Side-chain replacements in a nanobody modelled against a bacterial acyl carrier protein

Target, bacterial acyl carrier protein: MASTESKVRDLVNQHLSLDREPDFDVGLGESDVSSVDAVAFVKKVGEAFGVEIPAEQVAQFQNLRDLVNYLDSQAA

Starting nanobody (VHH): QVQLQESGGGLVQAGGSLRLSCTYSGQISSIFLIGWFRQAPGKERETVATILRPFGIIQYADAVKGRFTISRDNAKDTVYLEMNSLKPEDTAVYYCASVSVEDFFDGDYNWGQGTQVTVSS

Co-folded model of the target and the binder:
């Protein structure tokens, strides 16, 4: 659980240019992250975890916590 | 297909406020990005404010930061643009638009009909 969140946090730092550490339990809100960057980020996460994240599922993530929970559900 | 209907435009004095509404229907589960765009006379259409559904990412054009707020009411399938401290240069036709996950890379947005906002000095 911490390792999944920690790995996702590393990917955020590598692929998104946020000006502060994100709170995984709320939406990112106002940021300079473009829509293209967000899509590319989710592809990188899928590659890093060896899972396929369907486009419909991505559209439903309200925050980074939802992504972490999804990844944990696929690890079992 | 997503259908979009804007409302709330009108004439307002500089320094005033307006709230635009955009109700969306149809294949709304496929919406990846939804937001507000505007086109002033003689200018190209430009992004005003967007919500990216994944992770709740919100972006504003520099010209409206601090004055406009985009928000979304999922229960009513409605996105709002609250415009404060309006200036004459905000005068434009404001469009609501969305794009699906499948159409995102093609830039094939679904557009509303537009609502006129006029800010008088």

The site comprised two target loop segments, around Leu28 to Ser34 and Gln60 to Asn63, and neighbouring helical residues including Ser35, Val39, Val42 and Ala59. Residues were numbered sequentially along each chain, without an antibody numbering scheme. All structures and effects on binding were computational predictions, not measurements. Each variant was compared with the baseline, the best design up to that point. The starting nanobody had no reliably predicted binding orientation.

Ile58Leu, in the nanobody's CDR2, ranked about level with the starting design. Neither could be placed on the target with confidence, so this exchange of similar hydrophobic side chains yielded no contacts to interpret. Ile58 was retained.

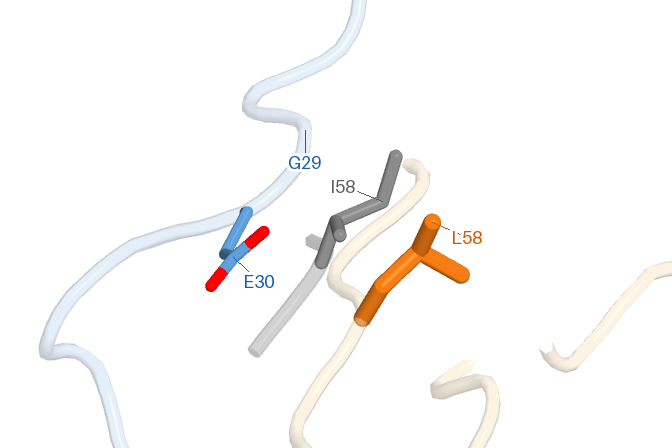
Ile58Leu is shown near target Gly29 and Glu30, with the old side chain in gray, the new one in orange and target residues in blue. Dashes in these pictures mark polar contacts in a single prediction; the description keeps to bonds found in a majority of the models.

Gly56Gln and Gln59Glu, both in CDR2, were together predicted to improve binding greatly. A defined complex emerged, in which Gln56 formed a backbone-to-backbone hydrogen bond with target Gly29. Glu59 lay against target Ser34 and hydrogen-bonded to both the side chain and backbone of Ser35, partners well suited to a carboxylate. The pair became the baseline, although this comparison could not divide the credit.

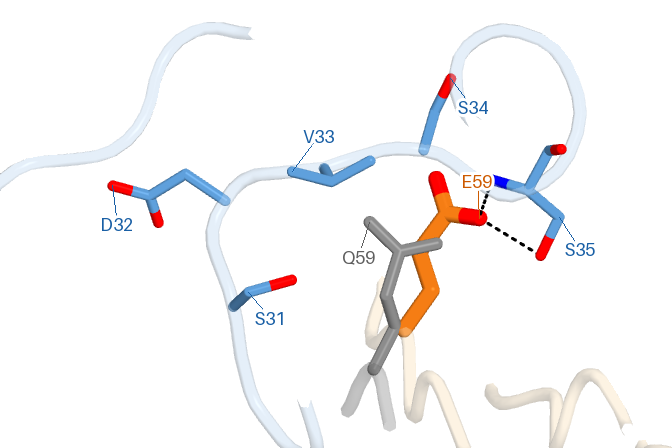
Gln59Glu is shown with target residues Ser31 to Ser35.

Combining Leu33Ala in CDR1 with Phe105Ile in CDR3 was predicted to be severely damaging. Leu33 had only grazed target Ser35, whereas Phe105 had rested on target Val39, and the variant no longer docked reliably. Removal of the aromatic ring was a plausible cause, but the replacements were not tested separately.

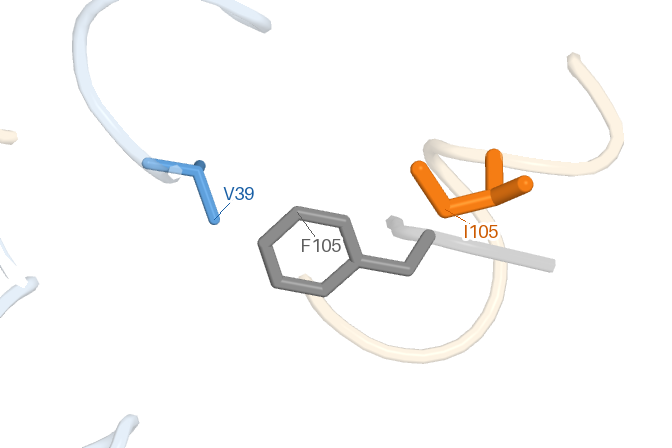
Phe105Ile is shown beside target Val39.

The CDR2 replacement Ile57Val ranked higher and was carried forward. Isoleucine had contacted target Leu28 and Val33, while the shorter valine kept only Leu28. The lost contact did not explain the gain, though a smaller hydrophobic group may have fitted more easily against this loop.

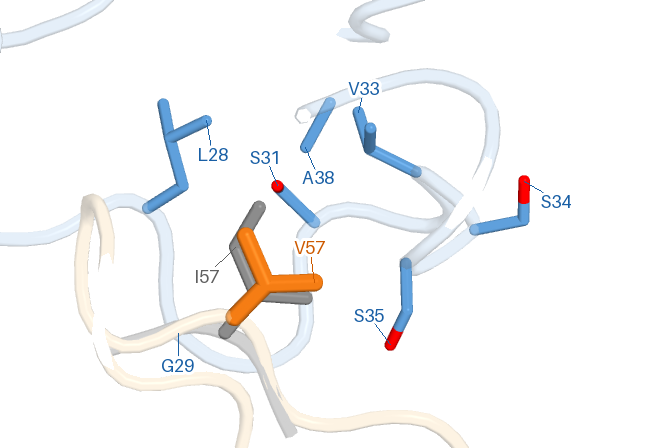
Ile57Val is shown among target residues including Leu28, Val33 and Ser35.

Leu52Ser with Val57Gln, both in CDR2, was expected to reduce affinity. Leu52 had packed against target Ser35 and Val39, whereas serine offered only a hydrogen bond to Ser35. Gln57 contacted target Val33 in place of Leu28. The loop also rearranged: nanobody Pro54 gained contacts with target Ala38, Phe61 and Gln62, while Phe55 lost its hold on Phe61. The salt bridge from framework Lys65 to target Asp32 disappeared as well. The new contacts apparently did not compensate, and the baseline stood.

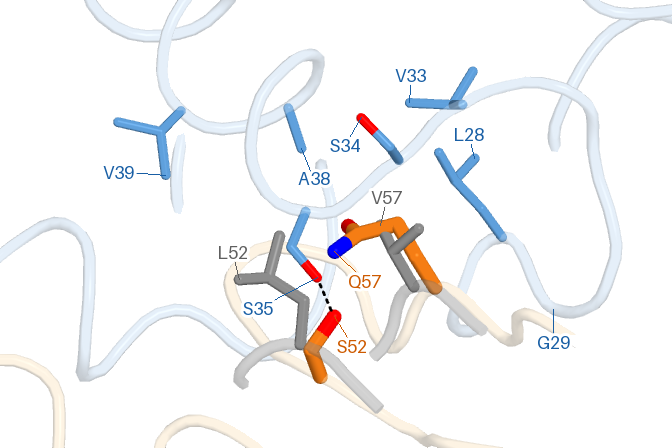
Val57Gln and Leu52Ser are shown with target residues including Leu28, Val33, Ser35 and Val39.

On its own, Leu52Asn ranked far lower than the baseline. Asparagine touched and hydrogen-bonded to target Ser35 but gave up Val39. Nanobody Val57 gained target Val33, while Phe32 in CDR1 lost target Ala59 and the Lys65 salt bridge broke. An amide of roughly leucine's size thus seemed a poor substitute for hydrophobic contact with Val39.

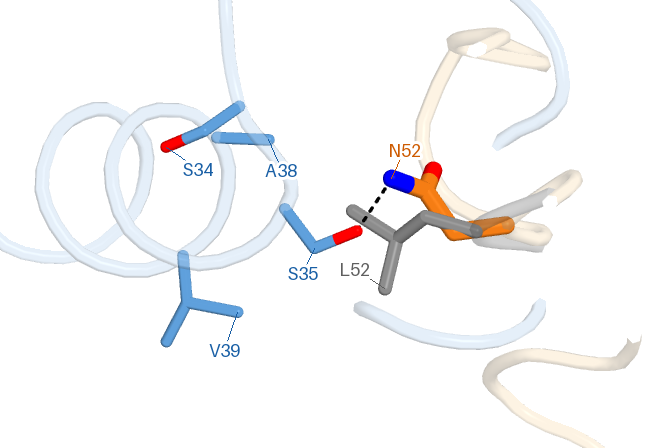
Leu52Asn is shown with target Ser34, Ser35, Ala38 and Val39.

Val57His was predicted to impair binding. Histidine kept the contact with target Leu28, added one with Ser34, and hydrogen-bonded to Ser31 and the Val33 backbone. Nanobody Gln56 and Ile58 also gained hydrogen bonds, to target Gln62 and Ser31 respectively. These additions did not account for the decline; possibly, enclosing a larger polar ring cost more than its bonds returned.

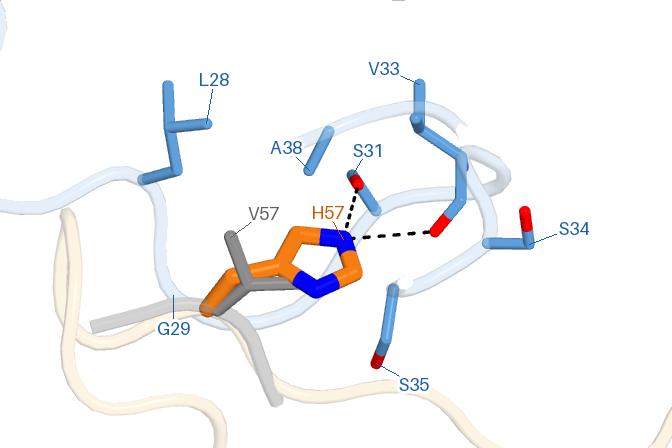
Val57His is shown with target residues including Leu28, Ser31, Val33 and Ser34.

Phe55Met, in CDR2, ranked lower. Phe55 had occupied a largely hydrophobic pocket formed by target Leu28, Val42, Phe61, Asn63, Leu64 and Leu67, with backbone hydrogen bonds to Leu28 and Phe61. Methionine preserved all of this except the contact with Val42, and nanobody Pro54 gained target Ala59. The slimmer, flexible side chain probably filled the pocket less completely than the ring.

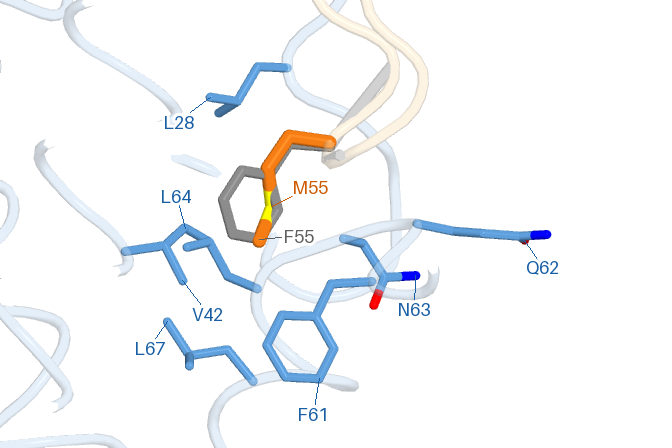
Phe55Met is shown with target residues including Leu28, Val42, Phe61, Leu64 and Leu67.

For Leu52Ile together with Phe55Ala, a large loss of affinity was predicted. No dependable complex remained. Alanine would have left the Phe55 pocket mostly empty, and isoleucine altered the shape presented to target Ser35 and Val39. Either change could have contributed.

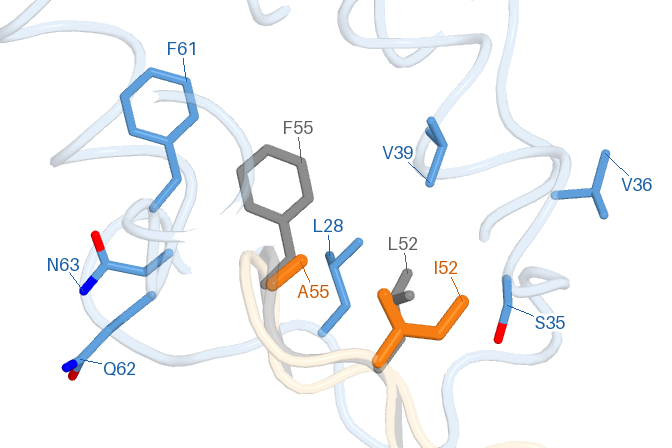
Phe55Ala and Leu52Ile are shown near target Leu28, Ser35, Val39 and Phe61, with the variant laid onto the earlier design's pose.

The double replacement Leu52Met and Phe105Met ranked much lower. Both original residues had contacted target Val39, and neither methionine did. Met52 lay against target Ser35 and Ala38, Met105 found no stable partner, and the Lys65 salt bridge was lost. Hydrophobic character alone appeared insufficient to cover Val39, though the share of each replacement was unresolved.

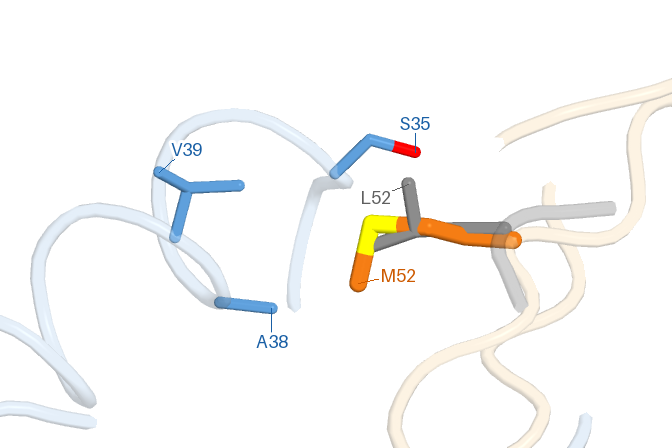
Leu52Met is shown with target Ser35, Ala38 and Val39.

Pro54Thr, in CDR2, was expected to enhance affinity. Proline had simply rested against target Val58, whereas threonine hydrogen-bonded to its backbone. Nanobody Gln56 also gained a hydrogen bond to target Gln62. Unlike proline, threonine can donate hydrogen bonds and leaves the backbone less constrained, and either property may have helped seat the loop. This variant became the baseline.

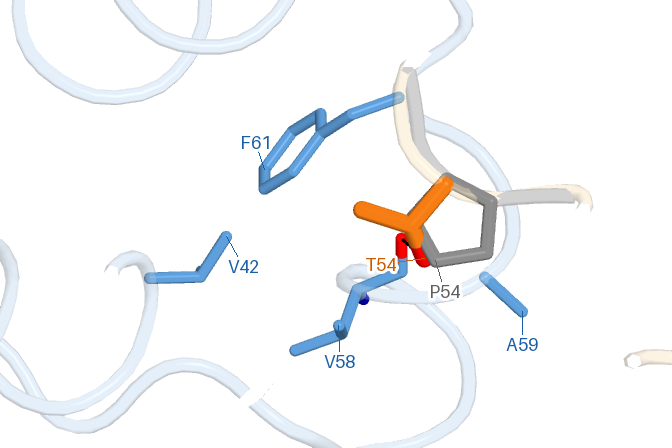
Pro54Thr is shown with target Val42, Val58, Ala59 and Phe61.

Glu59Gln, which restored the starting residue, was predicted to impair binding. Glutamine kept the contact with target Ser34 and the hydrogen bonds to Ser35, although nanobody Ile58 lost target Glu30. Because Ser35 lay at the start of a helix, where backbone amides favor a nearby negative charge, the carboxylate may have made stronger versions of the same bonds. Glu59 was kept.

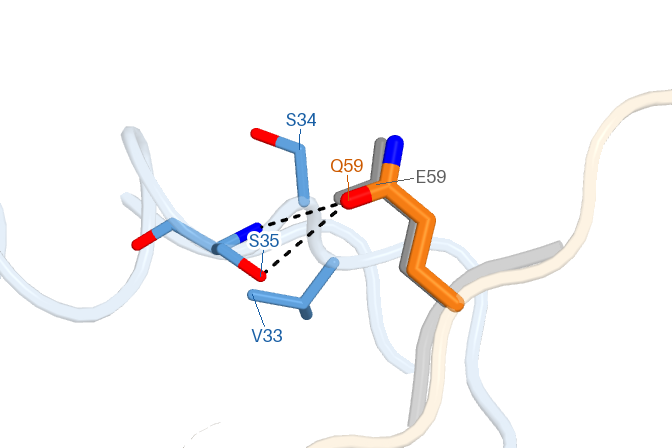
Glu59Gln is shown with target Val33, Ser34 and Ser35.

Reverting a neighbouring position, Gln56Gly, was predicted to be tolerated, with little change in rank. Glycine lost the hydrogen bond to target Gln62 but kept the backbone bond to Gly29. The glutamine side chain therefore seemed dispensable here, which pointed to Glu59 as the more useful member of the earlier pair. The baseline kept Gln56.

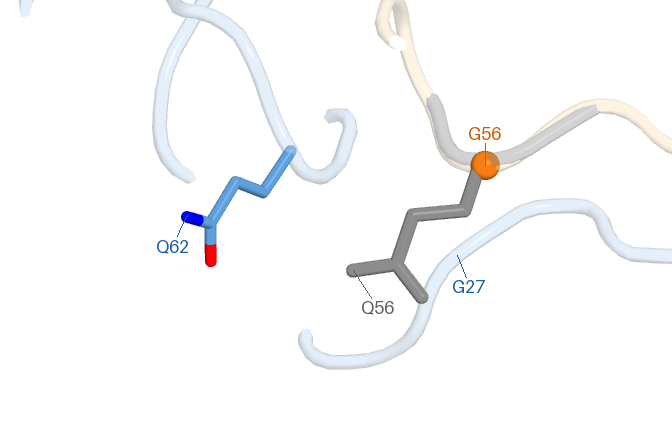
Gln56Gly is shown with target Gly27 and Gln62.

Leu33Gln left the ranking essentially unchanged and was not adopted. A marginal contact with target Ser35 became a hydrogen bond, with no evident benefit. This tolerance suggested that Phe105Ile had been the more harmful partner of Leu33Ala, although alanine itself was never tested alone.

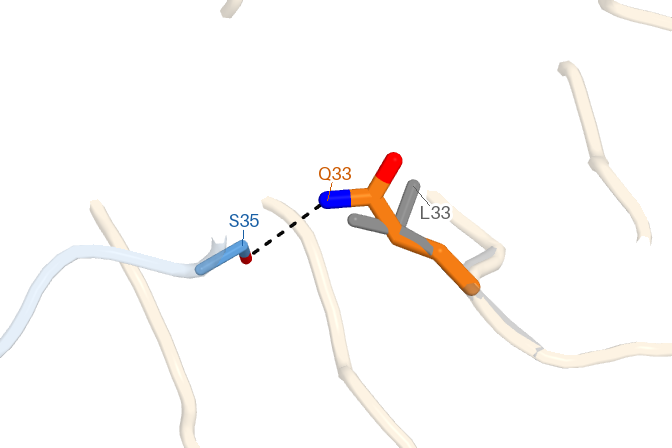
Leu33Gln is shown beside target Ser35.

Thr54Val with Phe105Tyr ranked below the baseline. Valine, similar to threonine in shape but lacking its hydroxyl, touched target Val58 without hydrogen-bonding to it. Tyr105 still packed against target Val39. The missing bond offered the simplest explanation, but a penalty from the tyrosine hydroxyl could not be excluded.

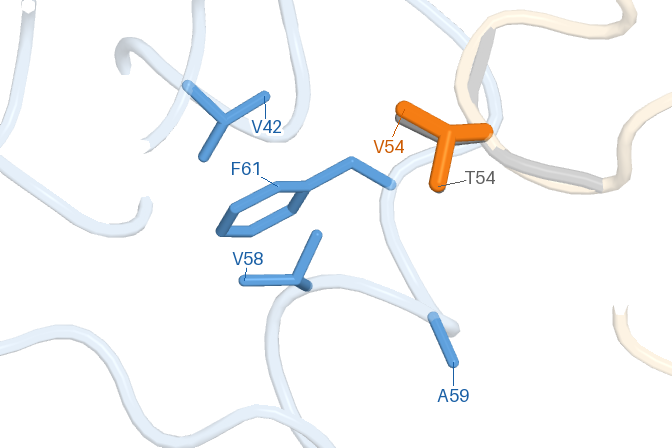
Thr54Val is shown with target Val42, Val58, Ala59 and Phe61.

Leu52Thr and Glu59Tyr were jointly predicted to be highly damaging. Threonine reached target Ser35 but not Val39, and tyrosine made no persistent contact in place of the glutamate's interactions with Ser34 and Ser35. Nanobody Gln56 shifted toward target Gly27 and the Gln62 backbone, Val57 gained Val33, and Ile58 lost Glu30. Both replacements removed interactions that had appeared useful, so neither could be singled out.

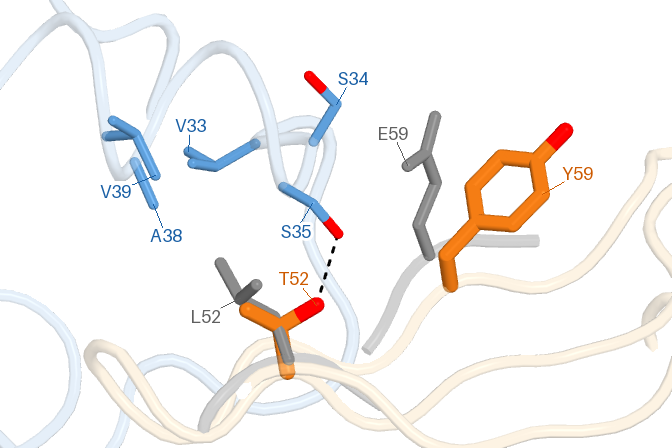
Leu52Thr and Glu59Tyr are shown with target Val33, Ser34, Ser35, Ala38 and Val39.

Leu52Trp was expected to reduce affinity sharply. Tryptophan contacted target Ser35 but not Val39. In addition, nanobody Phe32 lost target Val39, and Phe104 in CDR3 lost Ser35 and Val36. New contacts from CDR2 residues Arg53, Phe55 and Val57 evidently did not make up the difference. The bulky indole may have pushed the surrounding aromatic residues away from the helix.

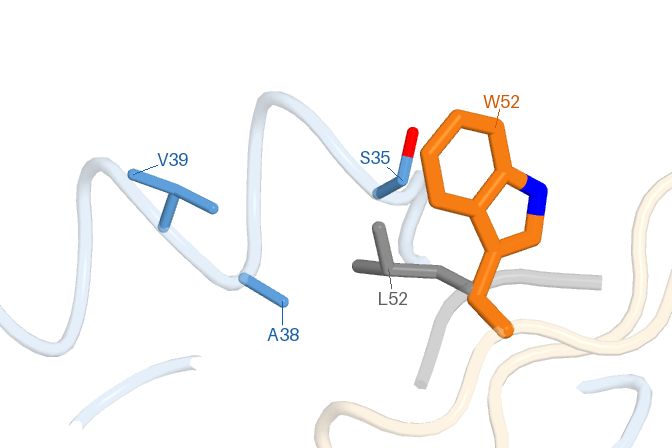
Leu52Trp is shown with target Ser35, Ala38 and Val39.

Phe55Thr ranked far lower. In the baseline, the ring had filled its pocket, by this stage also touching target Phe41, whereas the threonine variant could not be positioned with confidence. A short polar side chain presumably could not fill this hydrophobic space, consistent with the milder loss seen for methionine.

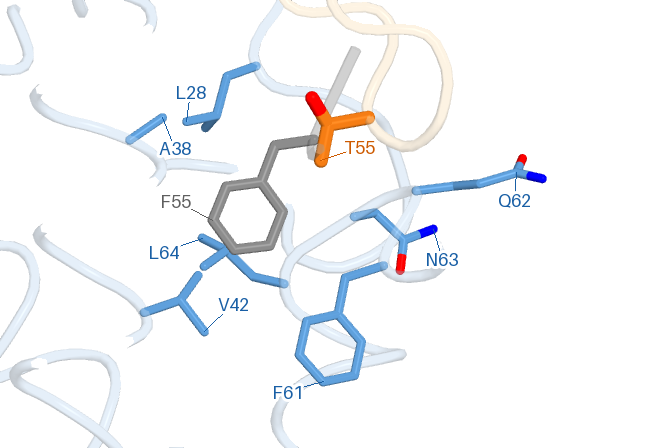
Phe55Thr is shown near target Leu28, Val42, Phe61 and Leu64, with the variant laid onto the earlier design's pose.

The best design carried Pro54Thr, Gly56Gln, Ile57Val and Gln59Glu, all in CDR2. It ranked far higher than the starting nanobody and had a confidently modelled interface.

Final nanobody: QVQLQESGGGLVQAGGSLRLSCTYSGQISSIFLIGWFRQAPGKERETVATILRTFQVIEYADAVKGRFTISRDNAKDTVYLEMNSLKPEDTAVYYCASVSVEDFFDGDYNWGQGTQVTVSS

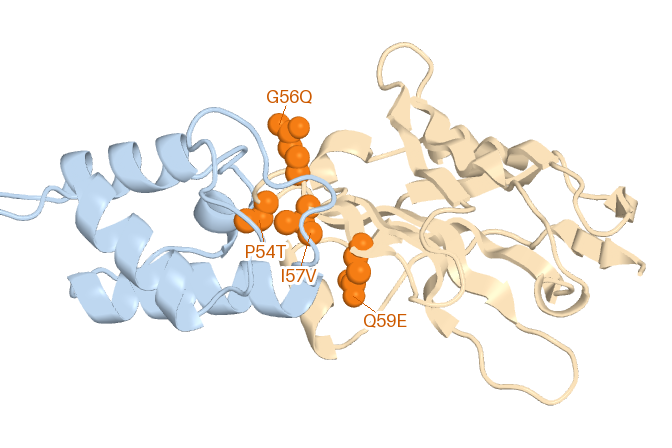
The whole final complex is shown with the target in pale blue, the nanobody in pale orange and the side chains that differ from the start as orange spheres.

Overall, the predictions favored an interface centred on CDR2, with backbone hydrogen bonds to target Leu28, Gly29 and Phe61. They favored phenylalanine at nanobody position 55 for the pocket lined by target Leu28, Phe41, Val42, Phe61, Leu64 and Leu67. Leucine was preferred at position 52, covering target Val39 alongside Phe32, Phe104 and Phe105, although Phe105 was only ever replaced in combination. A carboxylate at position 59 suited target Ser34 and Ser35, threonine at 54 supplied a hydrogen bond to the Val58 backbone, and a small hydrophobic residue at 57 suited Leu28. Positions 33 and 56 tolerated the single replacements tried.

The predictions argued against smaller or more flexible residues at position 55, polar or oversized residues at 52, a larger polar residue at 57, and loss of the charge at 59. Additional hydrogen bonds were no advantage in themselves, and were best avoided where they came at the expense of hydrophobic contact with this target.